Student: The target is a DUF6527 family protein from Flavobacteriaceae: MRALRNIIQNISTHFPWNRYTFRYVEDIPEYPARRILYIVGSIKSSWLLFFKCPCGCDKVIHLNLMEDESPRWSYTMIRNRVNIAPSIHRLKGCKSHFWIKKGRIIWCFH

The starting nanobody, numbered sequentially along its chain, is: QVQLVESGGGLVQAGGSLRLSCAASGFTFSVWRMEWYRQAPGKEREGIAVIRDSGHGTRYADSVKGRFTISRDNAKNTVYLQMNSLKPEDTAVYYCNVAKVPSPDELEEYWGQGTQVTVSA

This is the structural model for those sequences.
């Protein structure tokens, strides 16, 4: 009963949103929250974006935003929702491959 | 071995200026971006500026934009932070940092030991 109850609580409808929100950070959190895209810098002048992997493994993904380095990502905002390009493909761990469009995770399959 | 050594901190009155330096060694400085962070007492570390490896291409946090200028001299393996119009809120330990993001799974980073900046009212 305890294990089943924990499983039910873990899959409960405490998911009010299927979307990532974002924050520009002046203070770098020691423990990032799930489903938040953290953008280091300012609206027109940012250089790093990080967030917890959407697969639930708690690995923190880091994306370079500087155009002079490779690999490089960019983001745009439409109606307060973040789009990230290109897709994100992890090379280790869960090896997840996905897009972030309008704050939502769009999984890639091969 | 990568080393980053900050200098130029000190005590300054509000409205004053300071120039911080970060001397780098143990890696190919000219192909890495350089960053400045700061940490005020009781606060988490704040990213404040970044400069591209070429020296062209800078980004700033809103809290310092227009007052601070990051620059680099690749011949001297040194990155600088010119801080003007200093405020008491700028009081912090200032760290230079070098970072590379080879993949979404990896962050390679090295930090200096920091230099104290104290801005009195």
């Amino acid at each position: 009963m305890r294990a089943l109850r924990n499983i039910i609580q873990n899959i409960s409808t405490h998911f009010p949103w299927n979307r990532y929100t974002f924050r520009y950070v002046e203070d770098i959190p020691e423990y990032p929250a799930r489903r938040i895209l953290y953008i280091v810098g300012s609206i027109k002048s940012s250089w790093l974006l990080f967030f917890k992997c959407p697969c639930g493994c708690d690995k923190v993904i880091h994306l370079n935003l500087m155009e002079d380095e490779s690999p490089r990502w960019s983001y745009t905002m439409i109606r307060n929702r973040v789009n990230i390009a290109p897709s994100i493909h992890r090379l280790k761990g869960c090896k997840s491959h996905f897009w972030i469009k309008k704050g939502r995770i769009i999984w890639c399959f091969h | 071995q990568v080393q980053l050594v900050e200098s130029g901190g000190g005590l300054v009155q509000a409205g004053g200026s300071l120039r911080l330096s970060c001397a780098a060694s143990g890696f190919t400085f000219s192909v890495w971006r350089m960053e400045w962070y700061r940490q005020a007492p009781g606060k988490e570390r704040e990213g404040i500026a970044v400069i591209r490896d070429s020296g062209h291409g800078t980004r700033y946090a809103d809290s310092v934009k227009g007052r601070f200028t990051i620059s680099r001299d690749n011949a001297k393996n040194t990155v600088y932070l010119q801080m003007n119009s200093l405020k008491p809120e700028d009081t912090a330990v200032y760290y230079c940092n070098v970072a590379k993001v080879p993949s979404p799974d990896e962050l390679e980073e090295y930090w200096g030991q920091g230099t104290q900046v104290t801005v009195s009212a």

Tutor: Every structure and binding outcome here is a model's prediction, with nothing measured.

Student: Would P104Y strengthen the binder's grip?

Tutor: No, the predicted grip is far weaker. The binder's P104, in CDR3, rests against target L63, W73 and I88 and makes a backbone hydrogen bond with target H62. Tyrosine leaves no reliable pose, perhaps because this hydrophobic spot needs proline's compact, rigid ring.

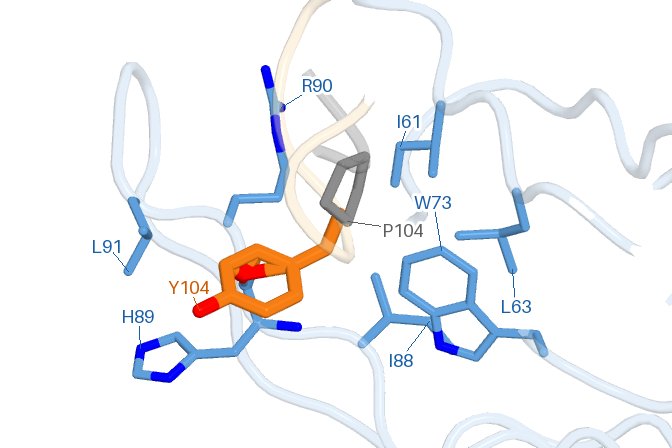
P104Y near target L63, W73 and I88, with the old side chain gray, the new one orange and target residues blue. The close-ups each come from a single predicted structure, whose polar contacts are dashed; the text follows the consensus of the predictions, so the two can differ.

Student: Is V101K bad news for binding?

Tutor: Yes, very bad news in the prediction. V101, also in CDR3, lies against target H62 and N64. With lysine the complex is uncertain; a long, charged side chain probably fits poorly where a short, nonpolar one sat.

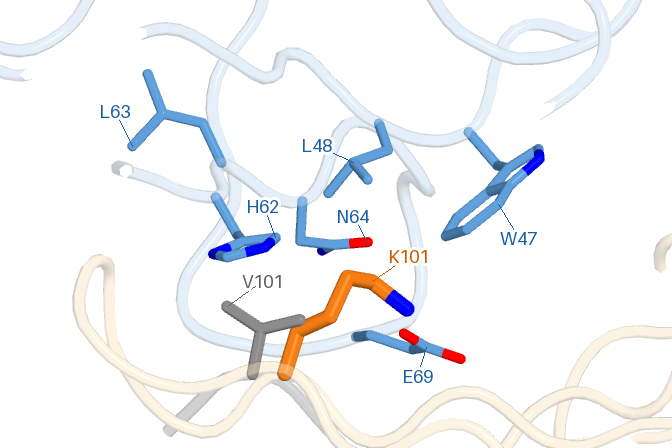
V101K near target H62, L63 and N64.

Student: Would ordering D53H+D105L give me a better binder?

Tutor: No, a much worse one is predicted, without a dependable pose. D53 in CDR2 has no stable contact, but D105 in CDR3 forms a salt bridge with target R90 and hydrogen bonds to the backbone of target L91 and K92. Leucine's side chain can do neither, though this pair cannot isolate the cause.

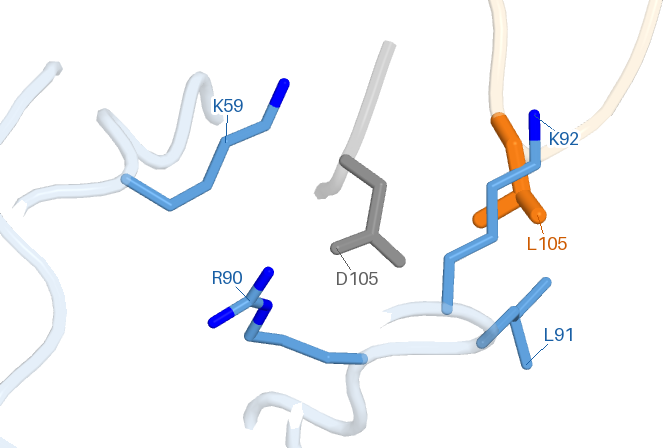
D105L, laid onto the earlier pose, near target K59, R90, L91 and K92.

Student: Would D105Y hurt how the binder sticks?

Tutor: Yes, it's predicted to hurt badly, and the placement becomes unclear. Tyrosine adds bulk and removes the negative charge beside target R90 and K92, which suggests the aspartate matters in its own right.

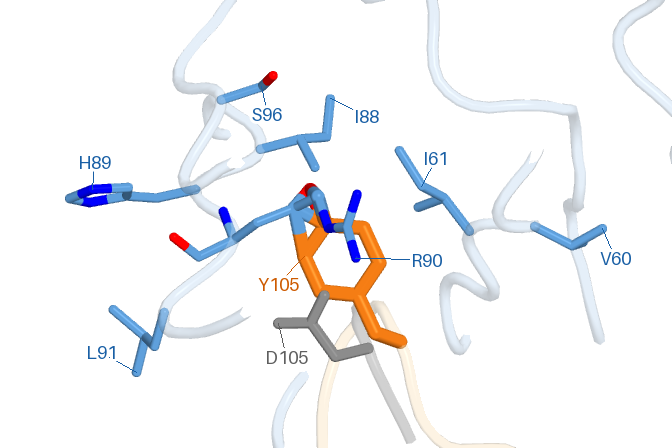
D105Y near target I88, R90 and L91.

Student: Compared with the incumbent, does V50F+L107N improve binding?

Tutor: No, predicted binding declines sharply, and no trustworthy pose emerges. V50 in CDR2 nestles against target W47 and M66, while L107 in CDR3 touches target H62. Phenylalanine may crowd the first site, or asparagine may be too polar for the second.

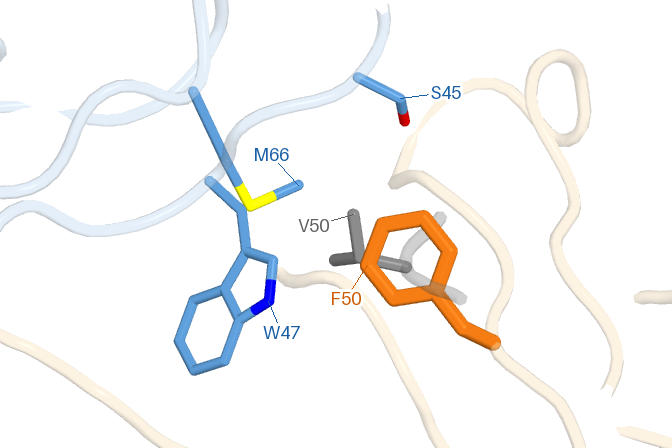
V50F near target S45, W47 and M66.

Student: Would D105E strengthen the grip?

Tutor: No, the modelled grip weakens, though less drastically than with tyrosine, and the pose is again uncertain. Glutamate keeps the charge but is one carbon longer. Meeting both target R90 and the neighboring backbone seems to require aspartate's reach.

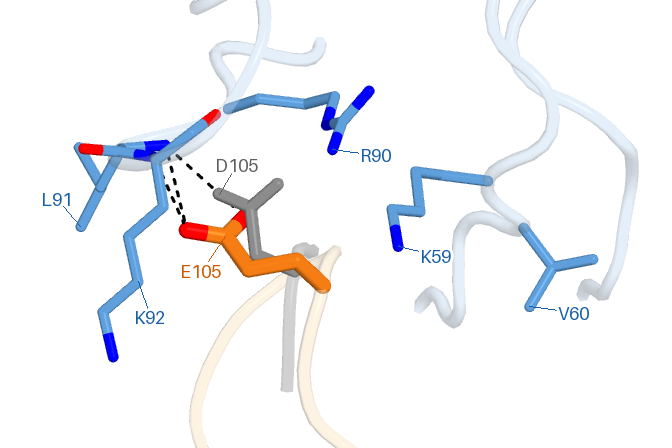
D105E near target K59, R90, L91 and K92.

Student: Is E46D+P104K bad news?

Tutor: Yes, the predicted loss is large, with no clear docking. Framework E46 sits beside target E26, and aspartate keeps that like charge. Lysine puts a charge where proline met the target's hydrophobic L63, W73 and I88. That is the likelier culprit, but the swaps come together.

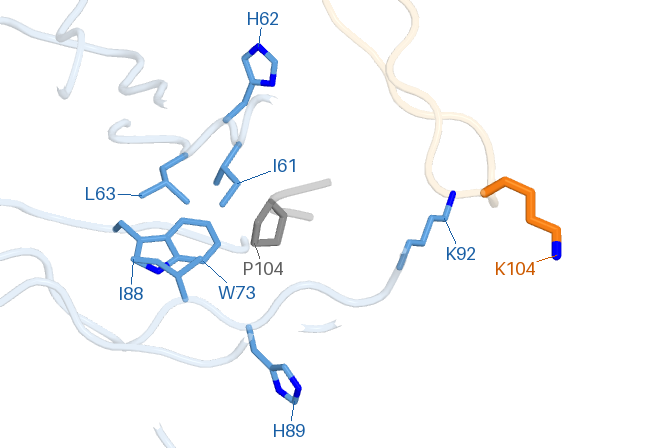
P104K, laid onto the earlier pose, near target L63, W73 and I88.

Student: Would ordering A99R get me a better binder?

Tutor: Yes, a better one is predicted, and it becomes the incumbent. A99 in CDR3 has no steady contact, whereas arginine reaches target D27 for a salt bridge. Framework R45 also pairs with D27, giving up a backbone bond to target I28, and framework Y37 gains a hydrogen bond to target W47. Positive charge seems to suit this acidic loop.

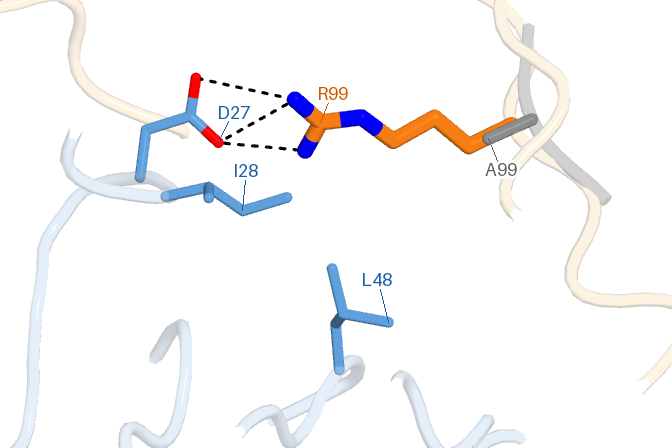
A99R near target D27, I28 and L48.

Student: Would P104W+L107Q hurt binding?

Tutor: Yes, it's expected to hurt greatly, and the model cannot place the binder with confidence. Tryptophan is far bulkier than the proline against target L63, W73 and I88, and glutamine makes the contact with target H62 polar. Either could be responsible.

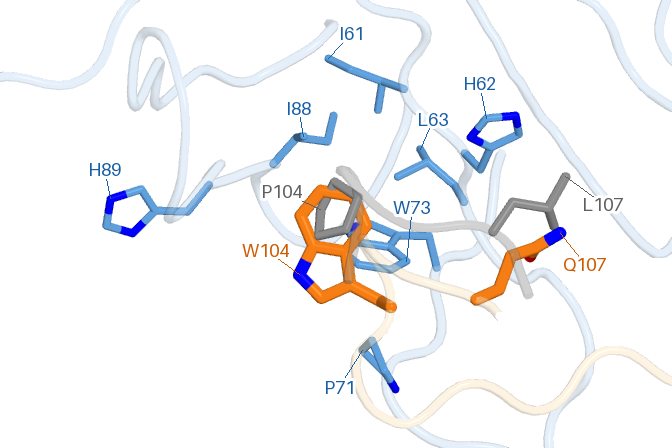
P104W+L107Q, laid onto the earlier pose, near target H62, L63, W73 and I88.

Student: Against the incumbent, does L107F improve binding?

Tutor: Yes, predicted binding improves, so F107 joins R99 in the incumbent. Leucine touches only target H62, while phenylalanine spans H62 and I28, plausibly filling spare room with its broad ring. The binder's R33 and R52 also gain hydrogen bonds to the backbone of target W47 and E67, respectively.

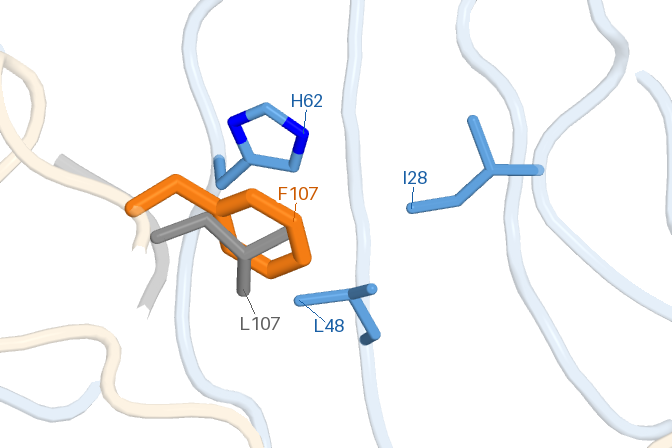
L107F near target I28, L48 and H62.

Student: Would F107V strengthen the grip?

Tutor: No, the computed grip is much weaker. Valine keeps target H62 but falls short of I28, and hydrogen bonds from the binder's Y37, R52 and D62 disappear. Size appears to matter here as well as hydrophobicity.

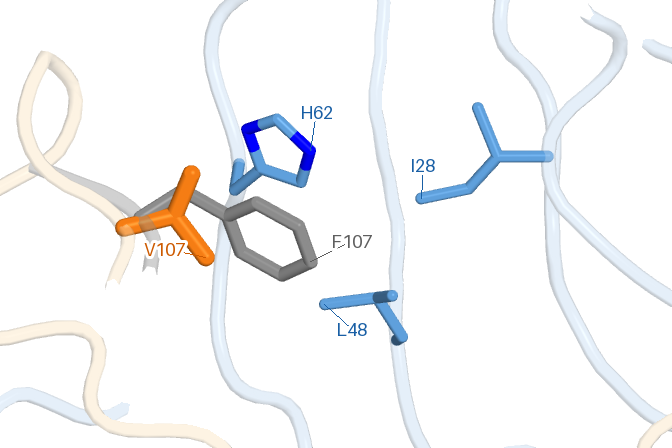
F107V near target I28, L48 and H62.

Student: Is E46R bad news for binding?

Tutor: Yes, it's predicted to be very bad news. Reversing the charge removes the apparent repulsion from target E26, yet arginine only leans against it, forming no salt bridge. Meanwhile the binder's R45 loses its bridge to target D27, and Y37 its bond to target W47. The new arginine may unsettle its neighbors.

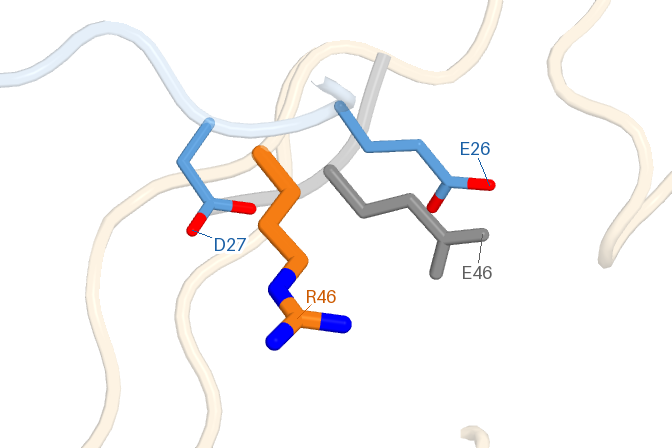
E46R near target E26 and D27.

Student: Would ordering D53S give me a better binder?

Tutor: No, a far worse one is expected. D53 only grazes target E69, and serine adds hydrogen bonds to target D68. But the pose shifts, and R33 in CDR1 loses its hydrogen bonds to target W47 and N64. The local gain apparently costs more elsewhere.

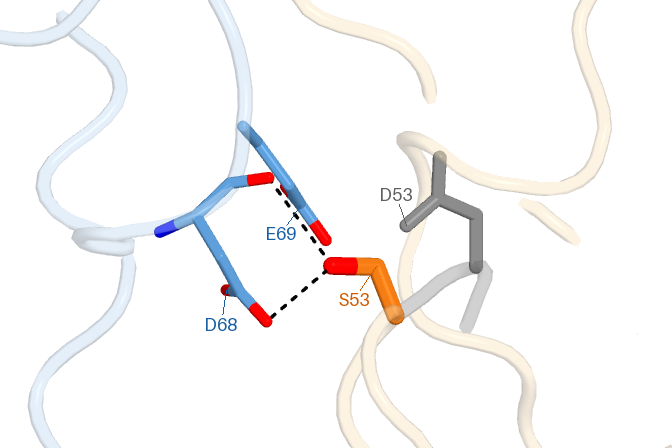
D53S near target D68 and E69.

Student: Would D53S+E109R hurt how it sticks?

Tutor: Yes, it's predicted to hurt severely. Serine now just brushes target E69, as aspartate did. E109 in CDR3 has no lasting contact, and arginine there gains a salt bridge to target D27, but the binder's R33 and Y37 lose their hydrogen bonds to target W47. Since D53S fares poorly alone, E109R's own effect stays unclear.

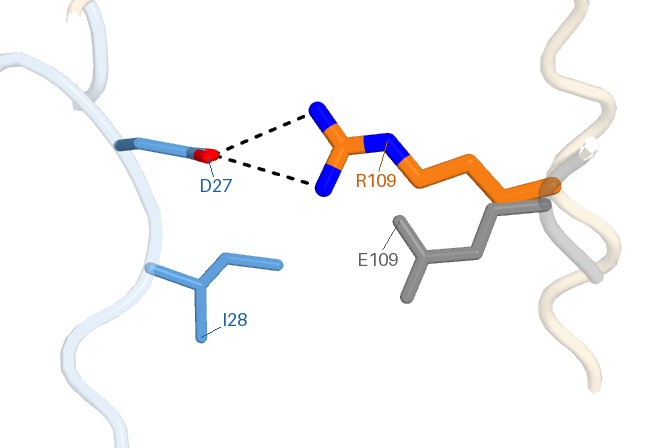
E109R near target D27 and I28.

Student: Compared with the incumbent, does F29R+R52S improve binding?

Tutor: Yes, modelled binding improves, and both swaps are carried forward. Position 29 in CDR1 has no steady contact before or after. In CDR2, R52 gives up a salt bridge to target D68 and contacts with target M66 and E67, while serine hydrogen bonds to D68. The binder's S54 and G57 now also bond to D68, and its D53 backbone to target E69. A smaller residue may let the loops approach, though neither swap is tested alone.

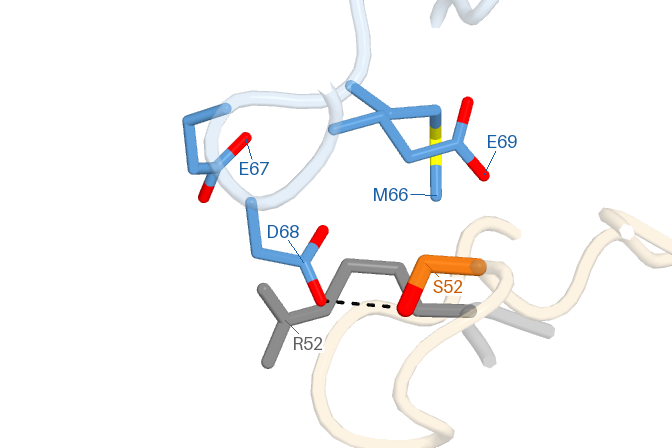
R52S near target M66, E67, D68 and E69.

Student: Would S54G strengthen the grip?

Tutor: No, predicted binding stays roughly where it was, and the incumbent stands. Glycine drops this CDR2 serine's hydrogen bond to target D68, so that bond looks dispensable.

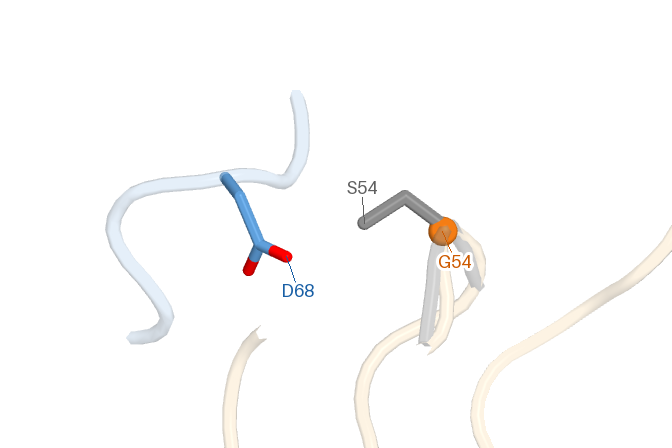
S54G near target D68.

Student: Is S54N bad news?

Tutor: No, neither good nor bad in the prediction, so S54 stays. Asparagine only skims target D68 in place of the hydrogen bond. Perhaps the binder's S52 and G57 hold that residue well enough.

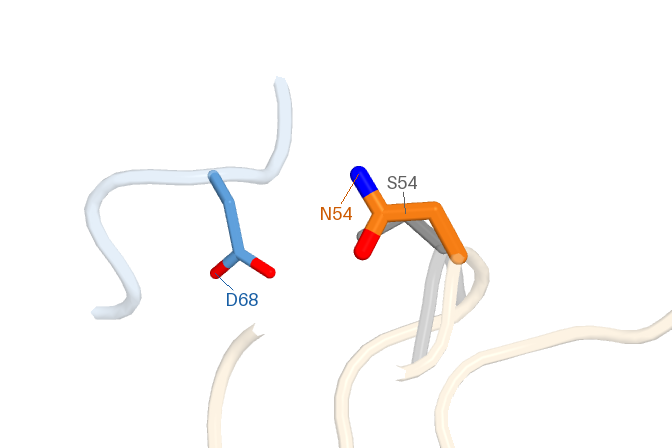
S54N near target D68.

Student: Which design is best overall?

Tutor: The one carrying F29R+R52S+A99R+L107F, predicted to bind far better than the start, with a confidently modelled interface: QVQLVESGGGLVQAGGSLRLSCAASGFTRSVWRMEWYRQAPGKEREGIAVISDSGHGTRYADSVKGRFTISRDNAKNTVYLQMNSLKPEDTAVYYCNVRKVPSPDEFEEYWGQGTQVTVSA

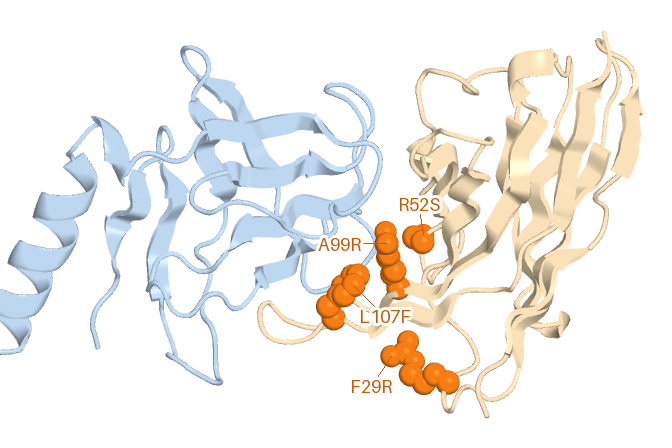
The whole final complex, with the target pale blue, the binder pale orange and side chains that differ from the start as orange spheres.

Student: What does this target want from a binder?

Tutor: The predictions favor a closely fitted CDR3: arginine at 99 for target D27, compact valine at 101 by target H62 and N64, proline at 104 against target L63, W73 and I88, aspartate at 105 for target R90 and the adjoining backbone, and a large aromatic at 107 spanning target I28 and H62.

Elsewhere, they favor keeping the binder's R33, Y37, V50 and R59 around target W47, and R45 on target D27. Serine at 52 appears to suit target D68, at least in a design with R29, while 54 tolerates glycine or asparagine.

They argue against bulky or charged replacements at 104, lysine at 101, even glutamate at 105, and valine at 107. E46R and D53S also fare badly, so easing a like charge or adding a hydrogen bond seems a poor trade when established contacts are lost.